# Designing a minibinder against a Paraburkholderia YkgJ family protein

The target, a YkgJ family cysteine cluster protein: MYSAIAWNAFKEANVNPPEFVCNGCGKCCTGGTDDLGVLLLPDDISRIADYLNLNPDEFVEKCCDSRPLPVSSKLEMRKLRMEGGRCIFLRTDNLCAIHDVKPLQCETGPFGMFWDGELRYECMRQISKESIQRAKAETVREFSIHFSRFRANQKPF

The starting design, a 63-residue minibinder: MSIREILRLLRSPDESDETLKPILSGLSFSDIIQLLAEAADDDDVDDEEAERIIEKIVRVLSQ

In silico complex, binder last:
Amino acid sequence: MYSAIAWNAFKEANVNPPEFVCNGCGKCCTGGTDDLGVLLLPDDISRIADYLNLNPDEFVEKCCDSRPLPVSSKLEMRKLRMEGGRCIFLRTDNLCAIHDVKPLQCETGPFGMFWDGELRYECMRQISKESIQRAKAETVREFSIHFSRFRANQKPF
Amino acid sequence: MSIREILRLLRSPDESDETLKPILSGLSFSDIIQLLAEAADDDDVDDEEAERIIEKIVRVLSQ
Repeated sequence: MYSAIAWNAFKEANVNPPEFVCNGCGKCCTGGTDDLGVLLLPDDISRIADYLNLNPDEFVEKCCDSRPLPVSSKLEMRKLRMEGGRCIFLRTDNLCAIHDVKPLQCETGPFGMFWDGELRYECMRQISKESIQRAKAETVREFSIHFSRFRANQKPF
Repeated sequence: MSIREILRLLRSPDESDETLKPILSGLSFSDIIQLLAEAADDDDVDDEEAERIIEKIVRVLSQ
């Protein structure tokens, strides 16, 4: 079971550029300009469900889009539910209700949600291109762990 | 360039990081996720090759 404290220590060591600080503008949580939604890794689902005192099936039913997103011919992922163009966890004060256990994509945000290089939000102004590319690579590495697990389970002897 | 064509380039041992960097750096996050998923889903790619493809993507994007 992954605690919020252990998760924060892990992400500080592995995914956040040291110069990035979320300024609470809410733009990543309202869909932004590219309709990318928030993709959830299995570890995200487990961690967030535990934080909310839900089992994973309850979390998916209550908090994710009703239909999985196909990412290949055989693979699907869950997305956080959006209501009225807003993430269901985005509070009216533009703070995230699950901030301590945010999905990996949100922890690398805005990089994971606004991947292309033309989006320049206020929180990104002081981050170098080098740091953005490094954060992209780290995000790919963390997501690849999920797909490596899927691949290992899909191929019986 | 399609996701399948990019995957074919990644499977080639002869493609240089220099050639791959502009291609991979130009992909959206959704494209990267689809690329990883297609590599994991491909019956013709064994576990060692899939791991090499992932390591190559990470290496090139880290430069």

The site combines a helical face of the target, bearing Val140, Phe143, Ser144, Phe147 and Arg151, with loops carrying Leu39 and Val71 through Lys74. The binder meets it mainly with helices 3 and 4. All structures and binding outcomes here are computed, not measured.

## Helices 3 and 4 on the hydrophobic face

Problem. What happens on changing the binder's isoleucine 32 to tyrosine, alanine 37 to tryptophan, isoleucine 54 to serine and valine 58 to serine?

Solution. Predicted binding is weaker, with no reliable bound structure. The original residues touch target Val140, Val71, Ser144 and Arg141, respectively. Crowding in helix 3 or lost packing in helix 4 could be responsible.

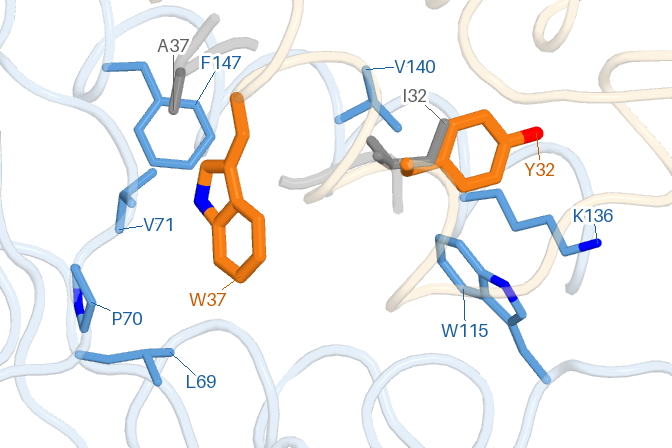
Alanine 37 to tryptophan and isoleucine 32 to tyrosine near target Val71 and Val140, with old side chains gray, new ones orange and target residues blue. Each close-up shows one of several predicted models, with close polar atoms joined by dashes; a bond that most other predictions lack is treated as absent in the text.

Problem. How does isoleucine 33 to asparagine, in helix 3, fare?

Solution. Predicted affinity falls, and the mutant's placement is uncertain. Ile33 rests against target Leu39, Val71 and Phe143, which probably offer a polar amide little compensation for leaving water.

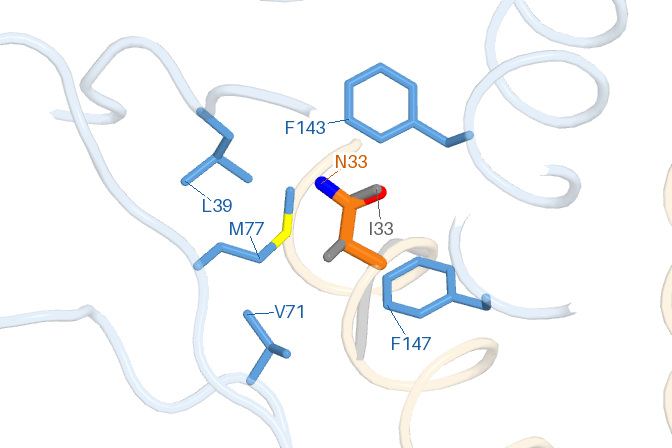
Isoleucine 33 to asparagine, overlaid on the earlier pose, near target Leu39, Val71 and Phe143.

Problem. What does leucine 36 to phenylalanine, a helical turn along, do?

Solution. It is predicted to strengthen binding, and this mutant becomes the working design. Both side chains contact target Val140, Ser144 and Phe147, but the ring may fill that space better.

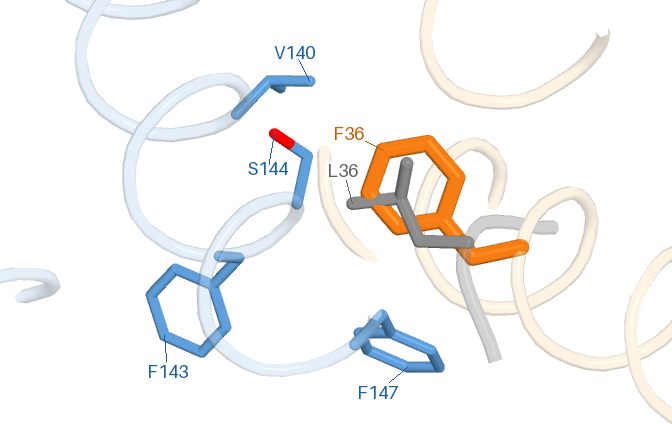
Leucine 36 to phenylalanine beside target Val140, Ser144 and Phe147.

Problem. What follows from isoleucine 32 to glycine?

Solution. The change is predicted to impair binding. Packing against target Val140 disappears, and glycine only grazes target Phe114. Its flexibility may also loosen helix 3.

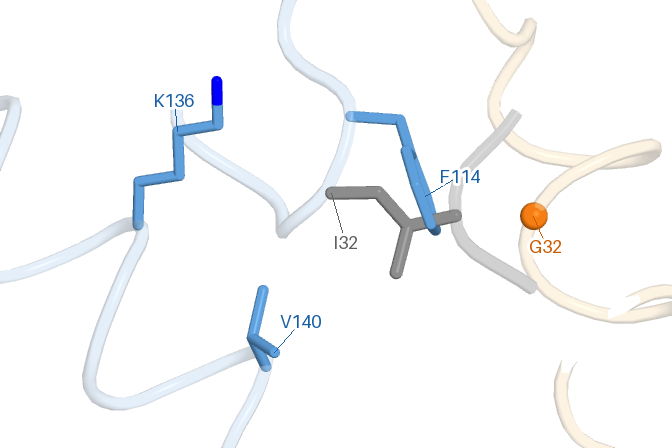
Isoleucine 32 to glycine near target Phe114 and Val140.

## The flanking loops

Problem. Does leucine 27 to isoleucine, in the loop before helix 3, matter?

Solution. Predicted affinity rises, and the working design adopts it. Either residue makes a backbone hydrogen bond to target Lys136. Binder Leu24 and Ser25 gain backbone bonds to target Lys136 and Gln133, respectively, so the branched side chain may act indirectly by reshaping the loop.

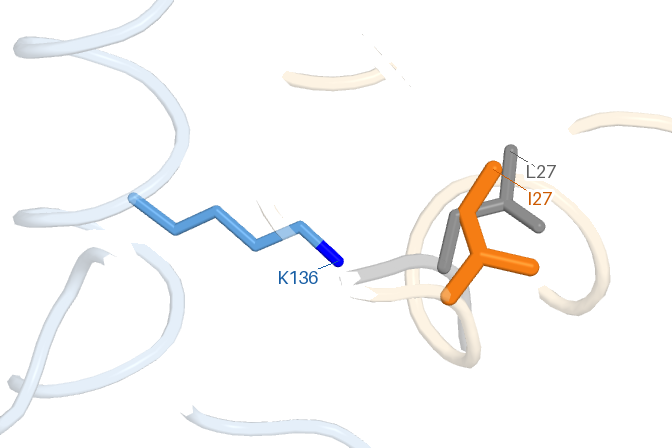
Leucine 27 to isoleucine beside target Lys136.

Problem. What about aspartate 41 to histidine, at the end of helix 3?

Solution. This is predicted to weaken binding. Asp41 hydrogen-bonds to the side chain and backbone of target Ser73, whereas histidine only lies against target Lys74 and Leu75. A compact carboxylate seems better suited to this serine-bearing loop.

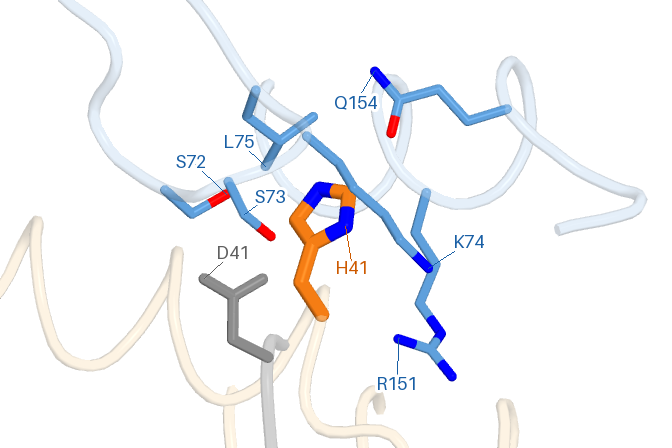
Aspartate 41 to histidine near target Ser72, Ser73, Lys74 and Leu75.

## Along the target's helical face

Problem. How does phenylalanine 36 to tyrosine fare alongside glutamate 51 to leucine, in helix 4?

Solution. Predicted binding is weaker. Tyr36 keeps target Phe147 but loses Val140 and Ser144. Leu51 still touches target Ser148 but cannot make glutamate's hydrogen bond to it. Either loss could matter.

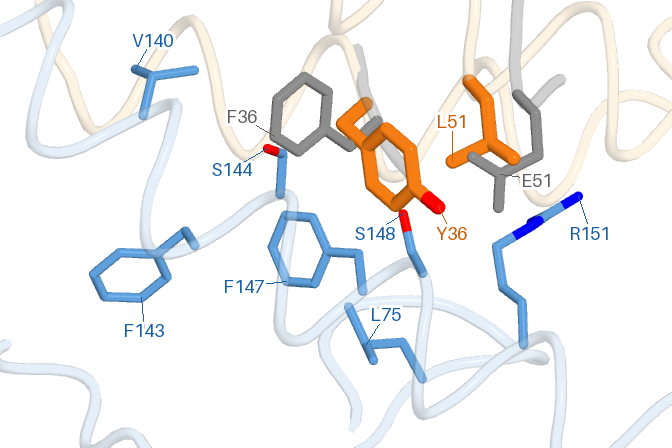
Phenylalanine 36 to tyrosine and glutamate 51 to leucine near target Phe147 and Ser148.

Problem. And phenylalanine 36 to tyrosine alone?

Solution. Predicted affinity falls, with the same packing losses at position 36. Tyrosine is therefore enough to do harm, perhaps because its hydroxyl fits poorly here.

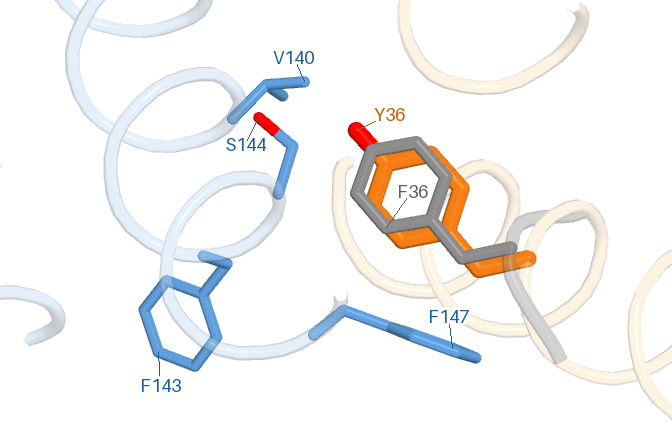
Phenylalanine 36 to tyrosine near target Val140, Ser144 and Phe147.

Problem. How does phenylalanine 36 to methionine compare?

Solution. It is predicted to impair binding, although methionine keeps the ring's partners and adds target Phe143. The contacts alone do not explain this; a rigid ring may fit better than a flexible chain.

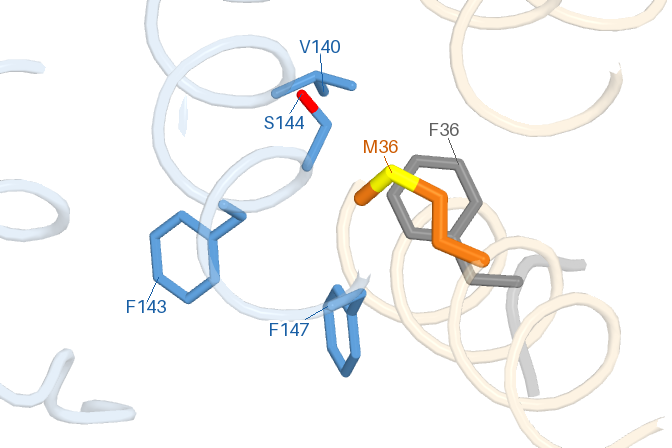
Phenylalanine 36 to methionine among target Val140, Phe143, Ser144 and Phe147.

Problem. What comes of leucine 61 to isoleucine, late in helix 4?

Solution. Predicted binding is about the same, so Leu61 stays. Isoleucine preserves packing on target Val140 and trades contact with target Ala137 for a backbone hydrogen bond to Gln133.

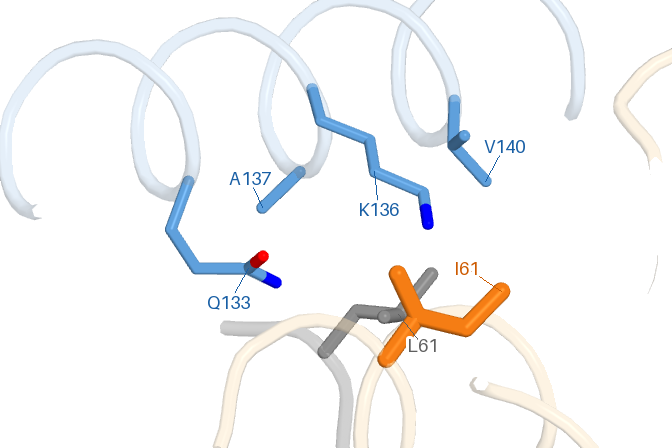
Leucine 61 to isoleucine near target Gln133, Ala137 and Val140.

Problem. What is the joint effect of isoleucine 33 to phenylalanine, phenylalanine 36 to methionine, alanine 37 to arginine and aspartate 47 to asparagine?

Solution. Predicted affinity falls sharply, and no dependable complex emerges. Larger residues at 33 and 37 might crowd the target near Phe143 and Val71, while neutral Asn47 cannot keep aspartate's salt bridges to target Lys74 and Arg151. Met36 is unfavorable alone, but the others' shares are unknown.

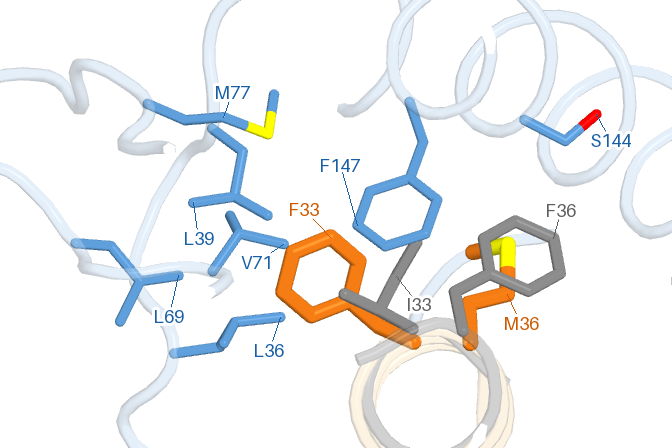
Isoleucine 33 to phenylalanine and phenylalanine 36 to methionine near target Leu39, Val71 and Phe147.

## Helix 3 and its neighbors

Problem. What does phenylalanine 29 to leucine, early in helix 3, do?

Solution. Predicted affinity is essentially unchanged, and Phe29 remains. Leucine loses target Met113 and Val140 but holds Gln105, Thr139 and Phe143, suggesting that a ring is dispensable here.

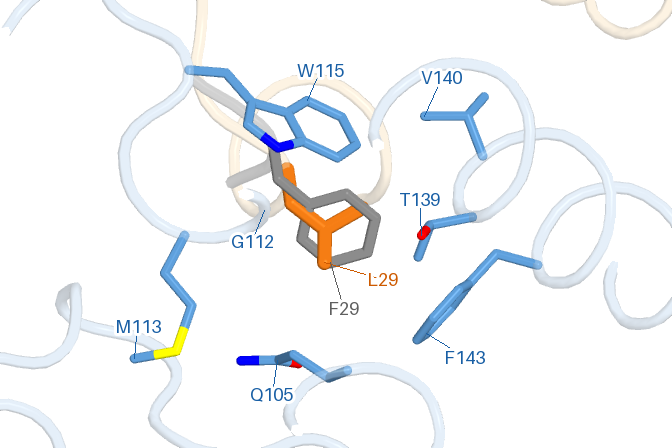
Phenylalanine 29 to leucine near target Gln105, Thr139 and Phe143.

Problem. How do serine 30 to tyrosine and aspartate 47 to leucine fare together?

Solution. The pair is predicted to improve binding and joins the working design. Ser30 hydrogen-bonds to target Asp34 and touches target Leu36. Tyrosine packs against both, reaches target Leu39 and Phe114, and hydrogen-bonds to target Gln105 and the Gly37 backbone. Leu47, in helix 4, gives up both salt bridges but still lies against target Arg151. Tyrosine's reach is a plausible cause, though neither change is tested alone.

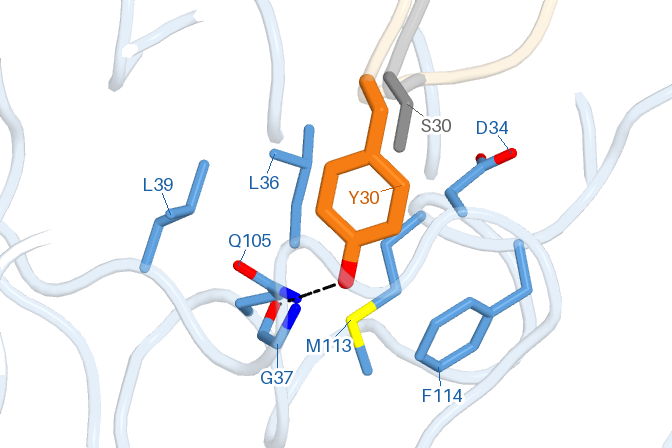
Serine 30 to tyrosine among target Leu36, Gly37, Leu39, Gln105 and Phe114.

Problem. What about isoleucine 32 to methionine?

Solution. Predicted binding is much weaker, even though methionine still touches target Val140. Binder Leu24 and Ser25 lose backbone bonds to target Lys136 and Gln133, hinting that isoleucine's shape helps seat the nearby segment.

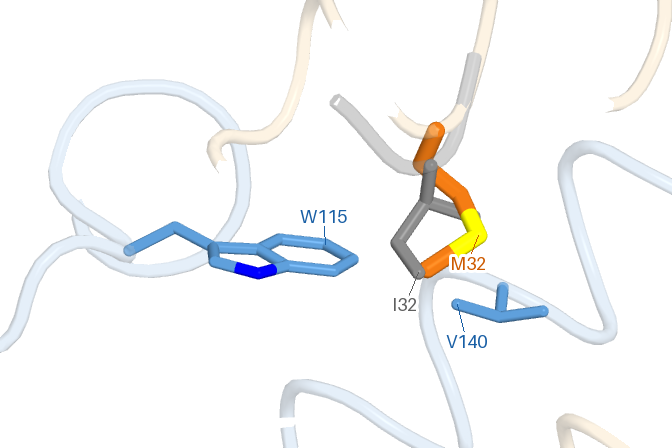
Isoleucine 32 to methionine near target Trp115 and Val140.

Problem. What results from phenylalanine 29 to leucine, glutamate 38 to leucine, alanine 40 to valine and alanine 50 to serine?

Solution. Predicted affinity rises, and all four are carried forward. Ala40 only brushes target Leu75 and Arg151, whereas Val40 packs against target Phe147, Phe150 and Arg151 and makes a backbone hydrogen bond to Arg151. Leu29 exchanges target Phe143 for Gly112 and Val140, Leu38 keeps target Val71, and Ser50, in helix 4, nearly loses target Arg151. Valine's added packing may help, but credit cannot be assigned to one change.

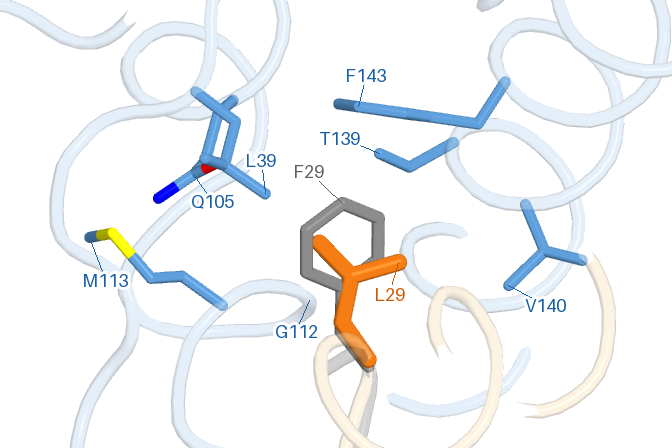
Phenylalanine 29 to leucine near target Gly112, Met113, Thr139 and Val140.

## Around target Val140

Problem. What happens with isoleucine 33 to valine plus phenylalanine 36 to asparagine?

Solution. Together they are predicted to weaken binding greatly. The shorter Val33 loses target Leu69. Asn36 hydrogen-bonds to target Ser144 but loses Val140 and Phe143. One polar bond apparently cannot replace the hydrophobic packing surrendered across the two positions.

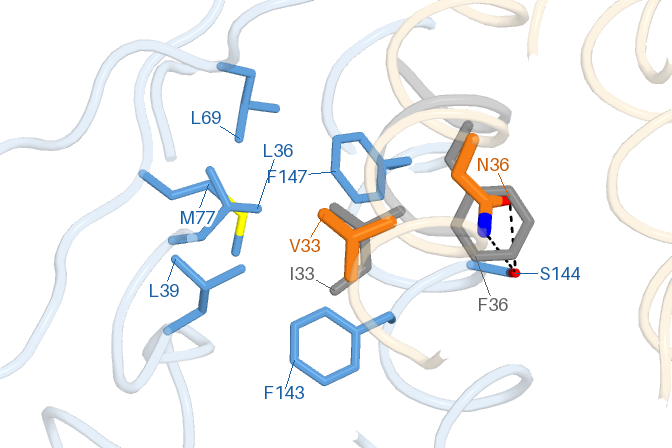
Isoleucine 33 to valine and phenylalanine 36 to asparagine near target Leu69, Phe143 and Ser144.

Problem. How does leucine 61 to alanine fare?

Solution. Predicted binding is weaker. Alanine touches target Ala137 but falls short of Val140. Leucine and isoleucine both reach Val140, which suggests that this contact is the valuable one.

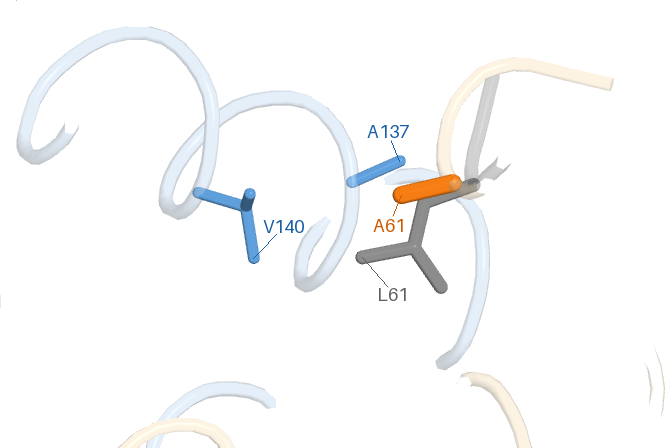
Leucine 61 to alanine near target Ala137 and Val140.

Problem. What is the effect of isoleucine 32 to lysine?

Solution. Predicted affinity drops steeply. Lysine scarcely meets target Val140, and binder Leu24 and Ser25 lose backbone bonds to the target. Positive charge near target Lys136 may contribute, but the glycine and methionine mutants suggest that losing isoleucine's shape is costly in itself.

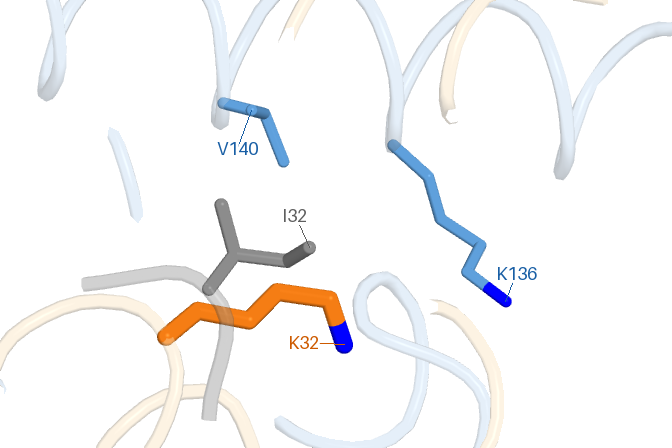
Isoleucine 32 to lysine near target Lys136 and Val140.

## What the predictions favor

The best design overall carries Ile27, Leu29, Tyr30, Phe36, Leu38, Val40, Leu47 and Ser50. Its predicted binding is far stronger than the starting design's, and its interface is modelled with confidence.

Its sequence: MSIREILRLLRSPDESDETLKPILSGISLYDIIQLFALAVDDDDVDLEESERIIEKIVRVLSQ

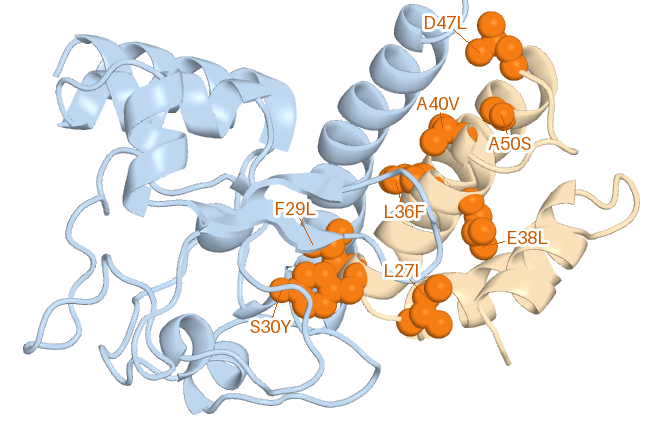
The final complex, with the target pale blue, the binder pale orange and side chains that differ from the start as orange spheres.

The predictions favor a hydrophobic center on helix 3: isoleucine at 32 against target Val140, isoleucine at 33 against target Leu39 and Phe143, and phenylalanine at 36 against target Val140 and Phe147. Position 29 accepts leucine or phenylalanine, and position 61 needs enough nonpolar bulk to reach target Val140.

At the edges, they favor binder Ile27, accompanied by backbone bonds to target Gln133 and Lys136, and binder Asp41 beside the target's serines. Binder Tyr30 and Val40 extend the interface, though each is supported only in combination. The salt bridges from position 47 appear dispensable, at least alongside Tyr30.

The changes to avoid are glycine, methionine or lysine at 32, asparagine at 33, tyrosine or methionine at 36, histidine at 41 and alanine at 61. At the center, the predictions reward shape as well as hydrophobicity.